# A minibinder and an FeS cluster biogenesis protein

The target is an FeS cluster biogenesis domain-containing protein from Bacillales.

Target sequence: MKIQITEKAQQILDHYHTEQGILKLHYETEGCGCAVSGVNELWLVEHAAPEDIEIVTNAQPVYVEMAKQVFLDEALTIDYSEQTKMFMLKSPQQILTPRMTFTNKITIN

Starting binder, 76 residues: SPEEEEWNQFSEEDLEKIMEYSRQYMAELEEHLRRLLEAGDVDEEEVRRTRRRMRRYERKYRMIKRRYERARRRSQ

Structure prediction before any mutation:
Amino acid sequence: MKIQITEKAQQILDHYHTEQGILKLHYETEGCGCAVSGVNELWLVEHAAPEDIEIVTNAQPVYVEMAKQVFLDEALTIDYSEQTKMFMLKSPQQILTPRMTFTNKITIN
Amino acid sequence: SPEEEEWNQFSEEDLEKIMEYSRQYMAELEEHLRRLLEAGDVDEEEVRRTRRRMRRYERKYRMIKRRYERARRRSQ
Repeated sequence: MKIQITEKAQQILDHYHTEQGILKLHYETEGCGCAVSGVNELWLVEHAAPEDIEIVTNAQPVYVEMAKQVFLDEALTIDYSEQTKMFMLKSPQQILTPRMTFTNKITIN
Repeated sequence: SPEEEEWNQFSEEDLEKIMEYSRQYMAELEEHLRRLLEAGDVDEEEVRRTRRRMRRYERKYRMIKRRYERARRRSQ
């Protein structure tokens, strides 16, 4: 698996101070419990989970739950849309998540 | 390949979870298509979208299964 982060997305992540923690690409299936209805999210977390793997990128590392990479593509781009003011996850084959949220899990009490 | 070598390091439990998730995803796509085709008013655009998703994932599933089988053989 390869992940790149666009310059625009890097600028927005820097604004959120994501270097203070671990950036995780999370595949969320809660709600209906359906794998096909999953939505990708960006999380800032304090620690990687044991099931996570580190993906080296052109910028900061991104962590992914190892077994859930089967819901993703081999080459991914994390982008940011000025139009929607949200992140986007895409690949050469498809747009996986056109409106991808960012959540700082470190500061949520 | 570098990716094949990465998969050789996964535990048998991890490999089984990969296959479980992959089979679940295919089964859910097939069920979704079945429901769309059985609806009173067939949503043709959603049928086309679901068929495209299934074709893409079938190719991916074959690749996942091949890597799984190779990793299991090397762990024996």

Every structure here is predicted, and every change in binding comes from a computer's assessment of those structures, not from measurement.

## The surface around target V36, V70 and F71

Is a candidate with F10->P and Y25->W in the binder a predicted improvement over the starting design? No, it is a long step backward.

Binder F10, in the loop after the first helix, rests against target M66, while binder Y25, in the second helix, lies against target A35, V36 and F71. After the substitutions, the binder cannot be placed reliably on the target. Proline removes an aromatic ring and restricts the backbone, and tryptophan needs more room than tyrosine, so either could be responsible.

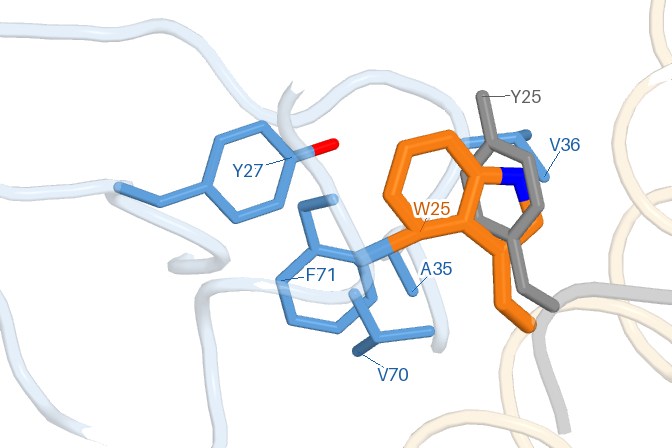
Binder Y25->W near target A35, V36 and F71, with the old side chain in gray, the new one in orange and target residues in blue. Throughout, dashed lines are the polar contacts of just the one model drawn; the text goes by what most predictions agree on, which may be fewer bonds.

Should Y25->R with R67->A be considered a downgrade in predicted binding? Yes, a severe one.

The binder gives up both the Y25 ring and the salt bridge from its R67 to target E74, and no trustworthy bound arrangement emerges. A charged arginine seems ill suited to nonpolar target A35, V36 and F71, although this pair cannot separate the two effects.

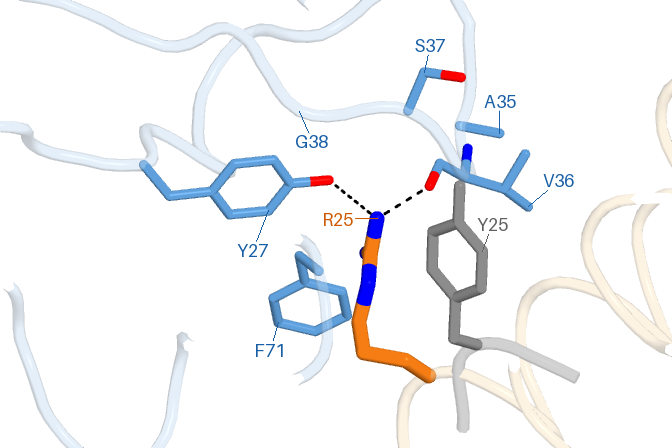
Binder Y25->R beside target Y27, A35, V36 and F71.

Assume R53->W and Y57->G are introduced. Is binding predicted to drop? Yes, steeply.

In the binder's third helix, R53 and Y57 form hydrogen bonds with the backbone of target V36 and V70, respectively. The candidate's placement is too uncertain to show what replaces them. Tryptophan lacks arginine's flexible reach, and glycine tends to destabilize helices, so both are plausible liabilities.

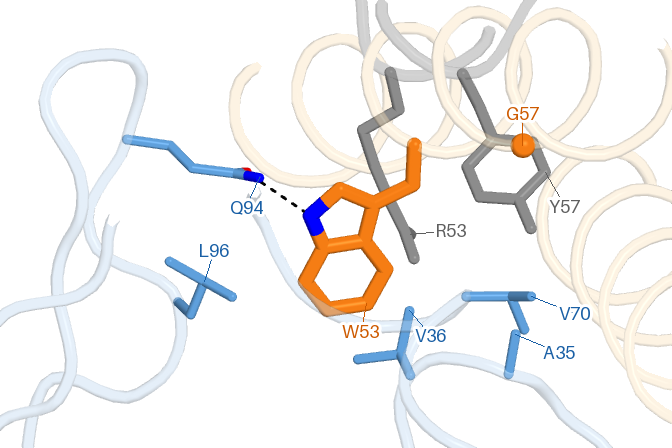
Binder R53->W and Y57->G with target V36, V70 and Q94.

## Target D73 and its neighbors

Are R52->Y and Y57->N bad news for predicted binding? No, they are good news, and this candidate becomes the running best.

Binder R52 has no stable partner, whereas Y52 forms a hydrogen bond with target D73 and fits against target D73, Q93 and Q94. Binder N57 only grazes target V70, giving up the tyrosine's backbone bond. Elsewhere, binder F10 gains target I53 and binder H32 gains target V36, while binder R53 loses its bond to V36. The new tyrosine, with a broad ring and a polar tip, is a likely source of the gain, but it is not tested alone.

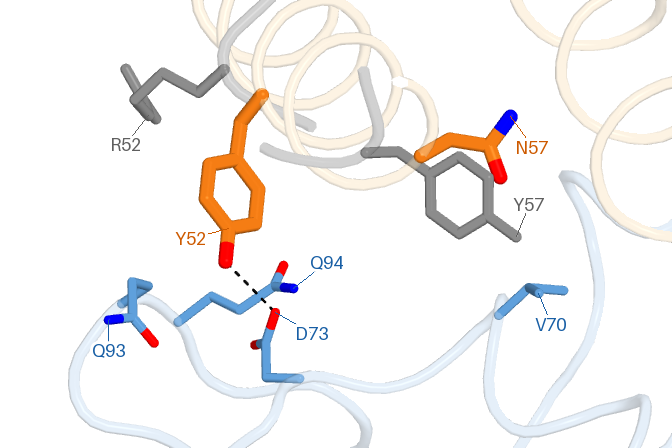
Binder R52->Y and Y57->N near target V70, D73, Q93 and Q94, with the old binder superimposed on the new pose.

Is the R56->W candidate predicted to be the better binder here? No, it is predicted to be far worse.

Binder R56 does several jobs: it makes a salt bridge with target D73, bonds to the backbone of target F71, and lies along target L72 and D73. Tryptophan still offers target D73 a hydrogen bond and touches target E74, but the salt bridge and backbone bond disappear. Binder K60 also loses its salt bridge with target E74. This acidic stretch appears to need a positive partner more than a large ring.

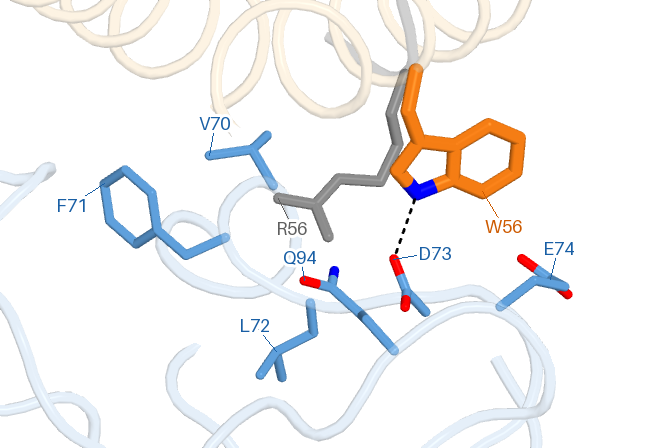
Binder R56->W beside target F71, L72, D73 and E74.

Does Y21->E with Y52->R improve on the running best in computed binding? No, it is a big step backward.

Returning binder position 52 to arginine erases its contacts with target D73, Q93 and Q94. At binder position 21, glutamate keeps target A67 and F71 and exchanges target K68 for V70, putting a charge among nonpolar groups. Binder E28 also loses its bond to the backbone of target V36. The result fits a useful role for Y52, though the glutamate may share the blame.

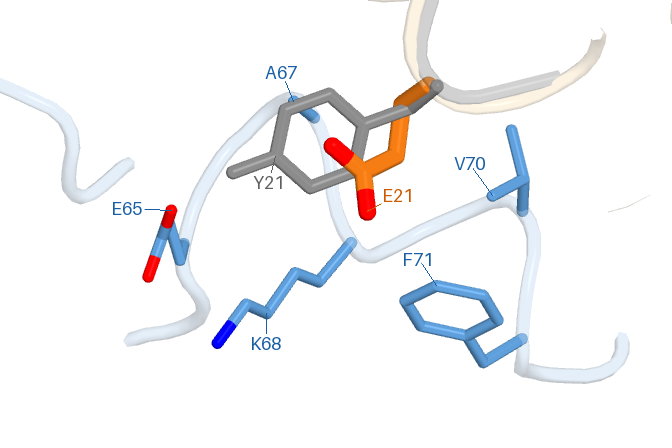
Binder Y21->E with target A67, K68, V70 and F71.

## The edges near target M1 and A67

Would E6->S count as a predicted downgrade from the running best? No, it is essentially a lateral move, and it is not carried forward.

Binder E6 bonds to the backbone of target M1 but sits near target E74, another negative charge. Serine has neither interaction, and binder E3 now lies against target E74. With a bond lost and one close pair of like charges exchanged for another, E6 seems dispensable.

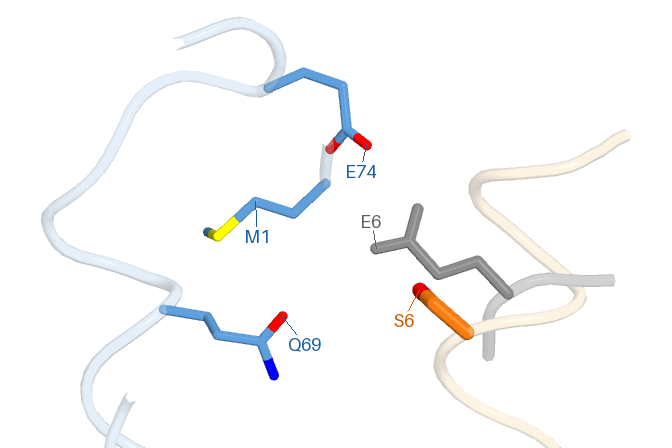
Binder E6->S near target M1, Q69 and E74.

Suppose the binder receives K17->E and R67->A. Is binding expected to fall? No, it is expected to rise sharply, and both substitutions join the running best.

Binder position 17 goes from brushing target A67 to brushing target M66. Binder position 67 has no lasting contact in this background, as either arginine or alanine. Binder R53 regains its bond to the backbone of target V36, while binder K60 loses its bonds to the backbone of target Q69 and L72. These mixed shifts do not explain so large a gain, and neither substitution can take sole credit.

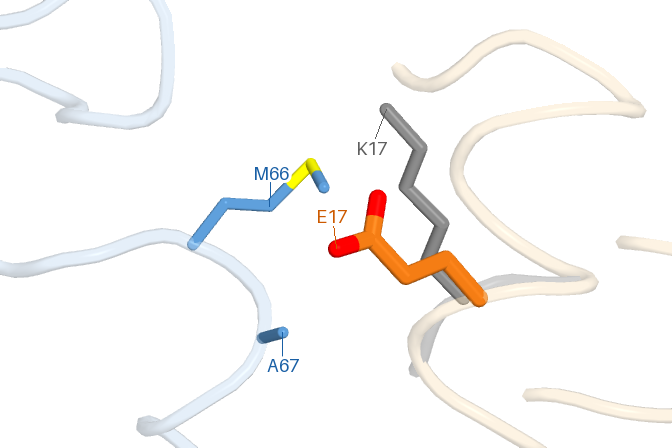
Binder K17->E beside target M66 and A67.

## Across the interface, from target V36 to M66 and E74

Is Y25->R on its own bad news for modelled binding? Yes, very bad news.

With the tyrosine gone from target A35, V36 and F71, the binder has no dependable position on the target. This time the substitution is isolated, so it is enough to cause the loss. The patch probably favors a ring because covering it with arginine would pull a charged group away from water.

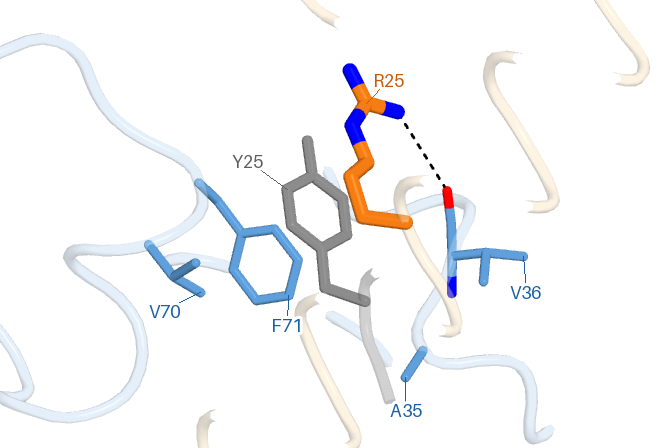
Binder Y25->R with target A35, V36, V70 and F71.

Does F10->L make for a better predicted binder? No, a much worse one.

Binder F10 spans target I53 and M66, but leucine reaches only M66. The bond from binder R53 to the backbone of target V36 also goes. Since both side chains are hydrophobic, the size and flat shape of phenylalanine appear to be what matters.

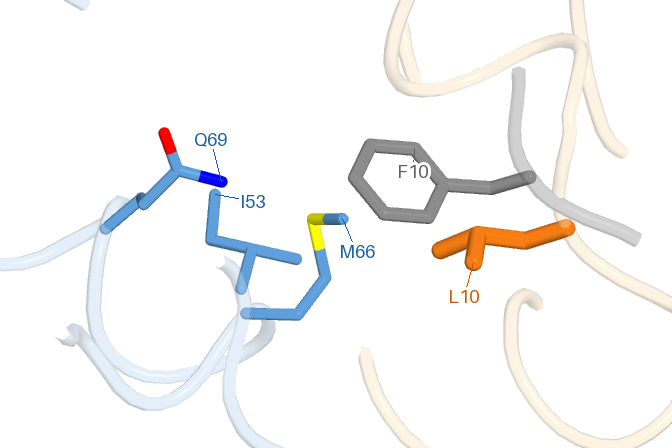
Binder F10->L near target I53, M66 and Q69.

Is Y25->R with K60->R an improvement in predicted affinity? No, it is a major step backward.

Binder K60 forms a salt bridge with target E74, and arginine would preserve that positive charge, but the complex is too uncertain for its contacts to be read. Because Y25->R is already very damaging alone, this candidate says little about binder position 60.

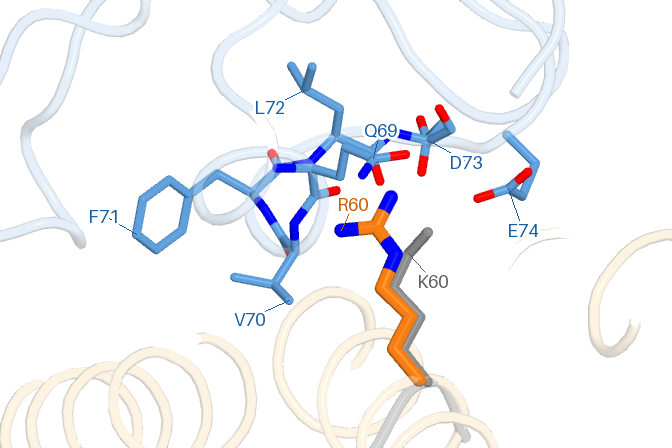
Binder K60->R near target V70, L72 and E74, with the candidate superimposed on the earlier design's pose.

Should we regard E3->R with Y52->F as a computed downgrade? Yes, a large one.

The binder settles into a different pose. Its position 3 leaves target E74 to bond with the backbone of target S37 and touch target V39. Binder F52, lacking the tyrosine hydroxyl, lies on target A35, V36 and F71 instead of D73, Q93 and Q94. That hydroxyl may help set the binder's orientation, but the new arginine could also drive the move.

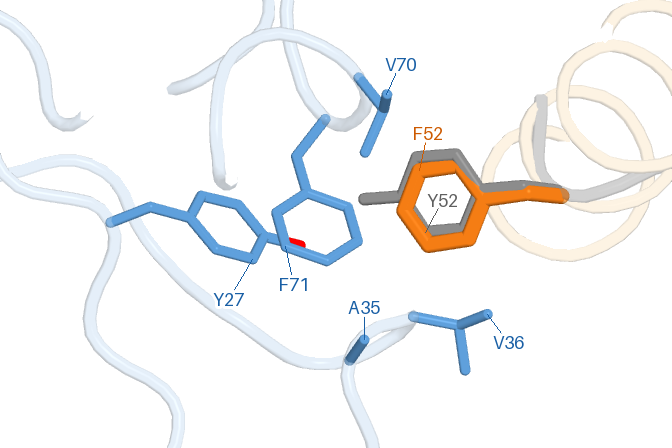
Binder Y52->F near target A35, V36 and F71, with the old binder superimposed on the new pose.

If F10->N and R53->K are introduced, is binding predicted to drop? Yes, it is predicted to weaken.

The small, polar asparagine loses target I53 and scarcely reaches target M66. The lysine gives up the arginine's bond to the backbone of target V36 and only skims target Q94. Losing the ring is a reasonable explanation given F10->L, although the contacts do not clearly show why this pair costs less.

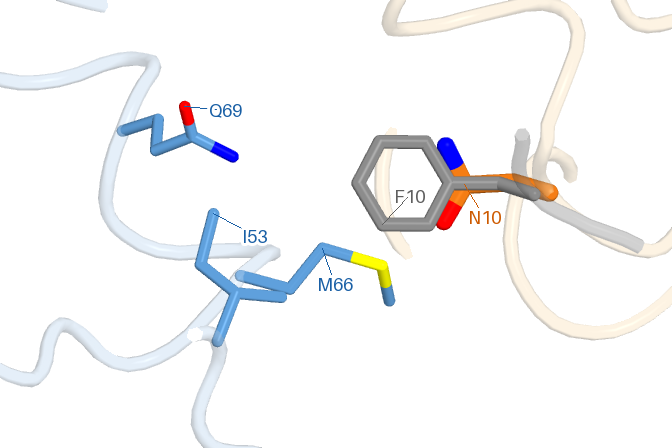
Binder F10->N with target I53, M66 and Q69.

## The target helix from A67 to F71

Does Y21->V spell bad news for predicted binding? No, it is good news, and valine is carried into the running best.

Binder Y21 touches target A67 and F71. Valine keeps only F71, and binder K60 now leans on target V70. A compact hydrophobic side chain may let the surfaces settle together more comfortably, even though it touches less of the target itself.

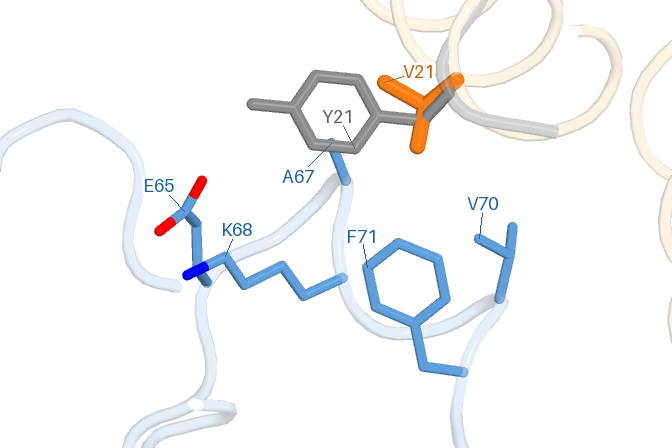
Binder Y21->V beside target A67, V70 and F71.

Is the I64->R candidate expected to bind better? No, it is expected to bind worse.

Binder I64 makes glancing contact with target V70, and arginine only grazes target Q69 and V70. The surroundings shift more: binder V21, S22 and Y25 gain target V70, while binder W7, I18 and K60 lose their packing against target Q69, A67 and V70, respectively. The long, charged side chain may disturb how the binder sits.

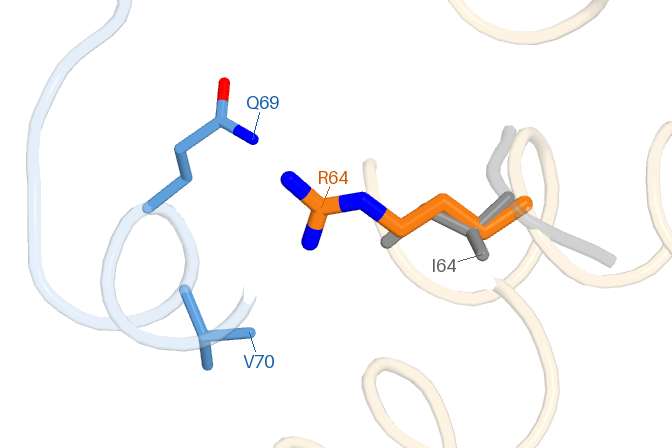
Binder I64->R near target Q69 and V70.

## The target's V36 loop and nearby binder positions

Does H32->E with R53->L improve predicted binding? No, it is on par, and the running best is unchanged.

Glutamate lies against target V36 just as histidine does. Leucine cannot make the arginine's bond to the V36 backbone and hardly reaches target Q94, while binder K60 gains a bond to the backbone of target L72. The bond from binder R53 therefore looks either minor or replaceable.

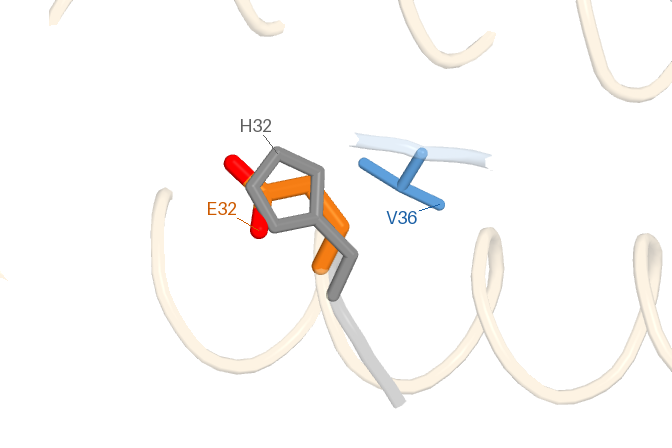
Binder H32->E beside target V36.

Should R55->K be called a downgrade in modelled binding? No, it amounts to a sideways move, and the running best keeps its arginine.

Neither side chain holds a contact with the target, although binder K60 no longer rests on target V70. Exchanging one positive, helix-friendly residue for another presumably matters little at a position with no partner.

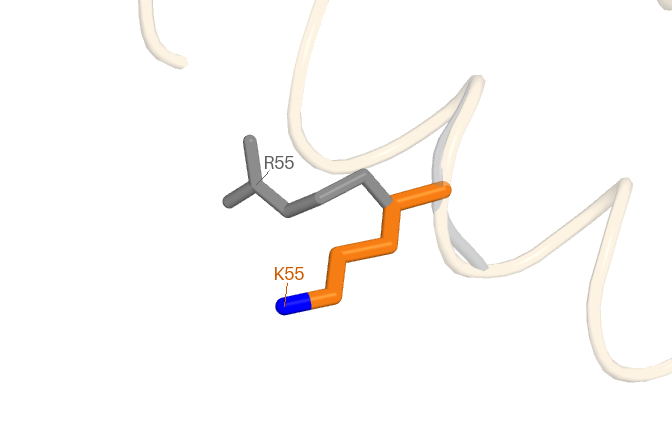
Binder R55->K, with no target residue close enough to be drawn.

Assume Y25->F and L29->P are made together. Is binding predicted to decline? Yes, by a wide margin.

Binder F25 keeps target A35 and F71 and gains target T29 and G33, but lets go of target V36. Binder P29 touches V36 as leucine does, yet binder E28 loses its bond to that residue's backbone. Proline lacks the backbone NH that a helix relies on, so distortion of the second helix is a likely cause, though the missing tyrosine hydroxyl may contribute.

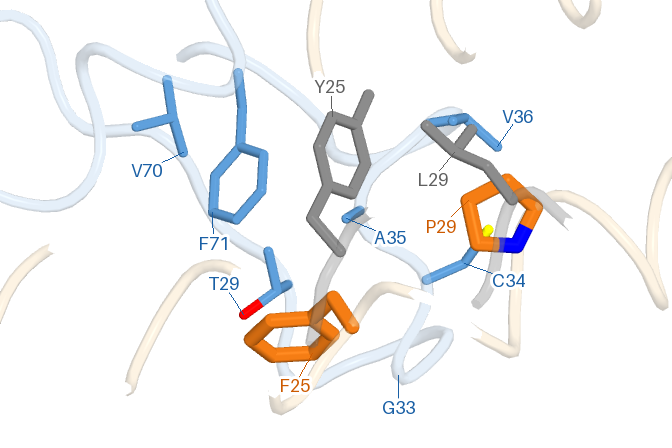
Binder Y25->F and L29->P with target T29, G33, A35, V36 and F71.

## The interface as a whole

The best design overall is the Y21->V candidate, which also carries K17->E, R52->Y, Y57->N and R67->A. It is predicted to bind far better than the starting design, and its interface is modelled with confidence.

Final sequence: SPEEEEWNQFSEEDLEEIMEVSRQYMAELEEHLRRLLEAGDVDEEEVRRTRYRMRRNERKYRMIKRAYERARRRSQ

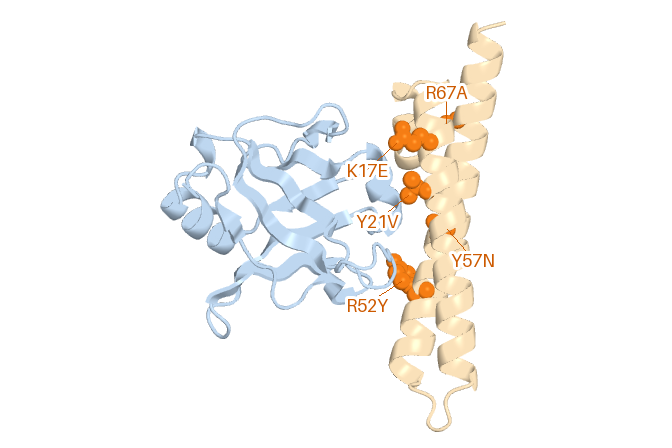
The whole final complex, with the target in pale blue, the binder in pale orange and the side chains that differ from the start as orange spheres.

On the target's nonpolar surface, the predictions favor side chains sized to each site: phenylalanine at binder position 10 across target I53 and M66, tyrosine at 25 over target A35, V36 and F71, and compact valine at 21 against target F71. Binder I18 and L29 add hydrophobic packing, and binder E28 bonds to the backbone of target A35 and V36.

Along the acidic stretch, they favor arginine at binder position 56 and, most likely, tyrosine at 52, both engaging target D73, with binder K60 paired to target E74. Binder E17 and A67 are favored as a pair for unclear reasons, while positions 6, 32, 53 and 55 tolerate some change.

The predictions argue against arginine at binder positions 25 or 64, tryptophan at 56 and removing the ring at 10. Less directly, from paired substitutions, they also caution against proline or glycine within the helices that meet the target.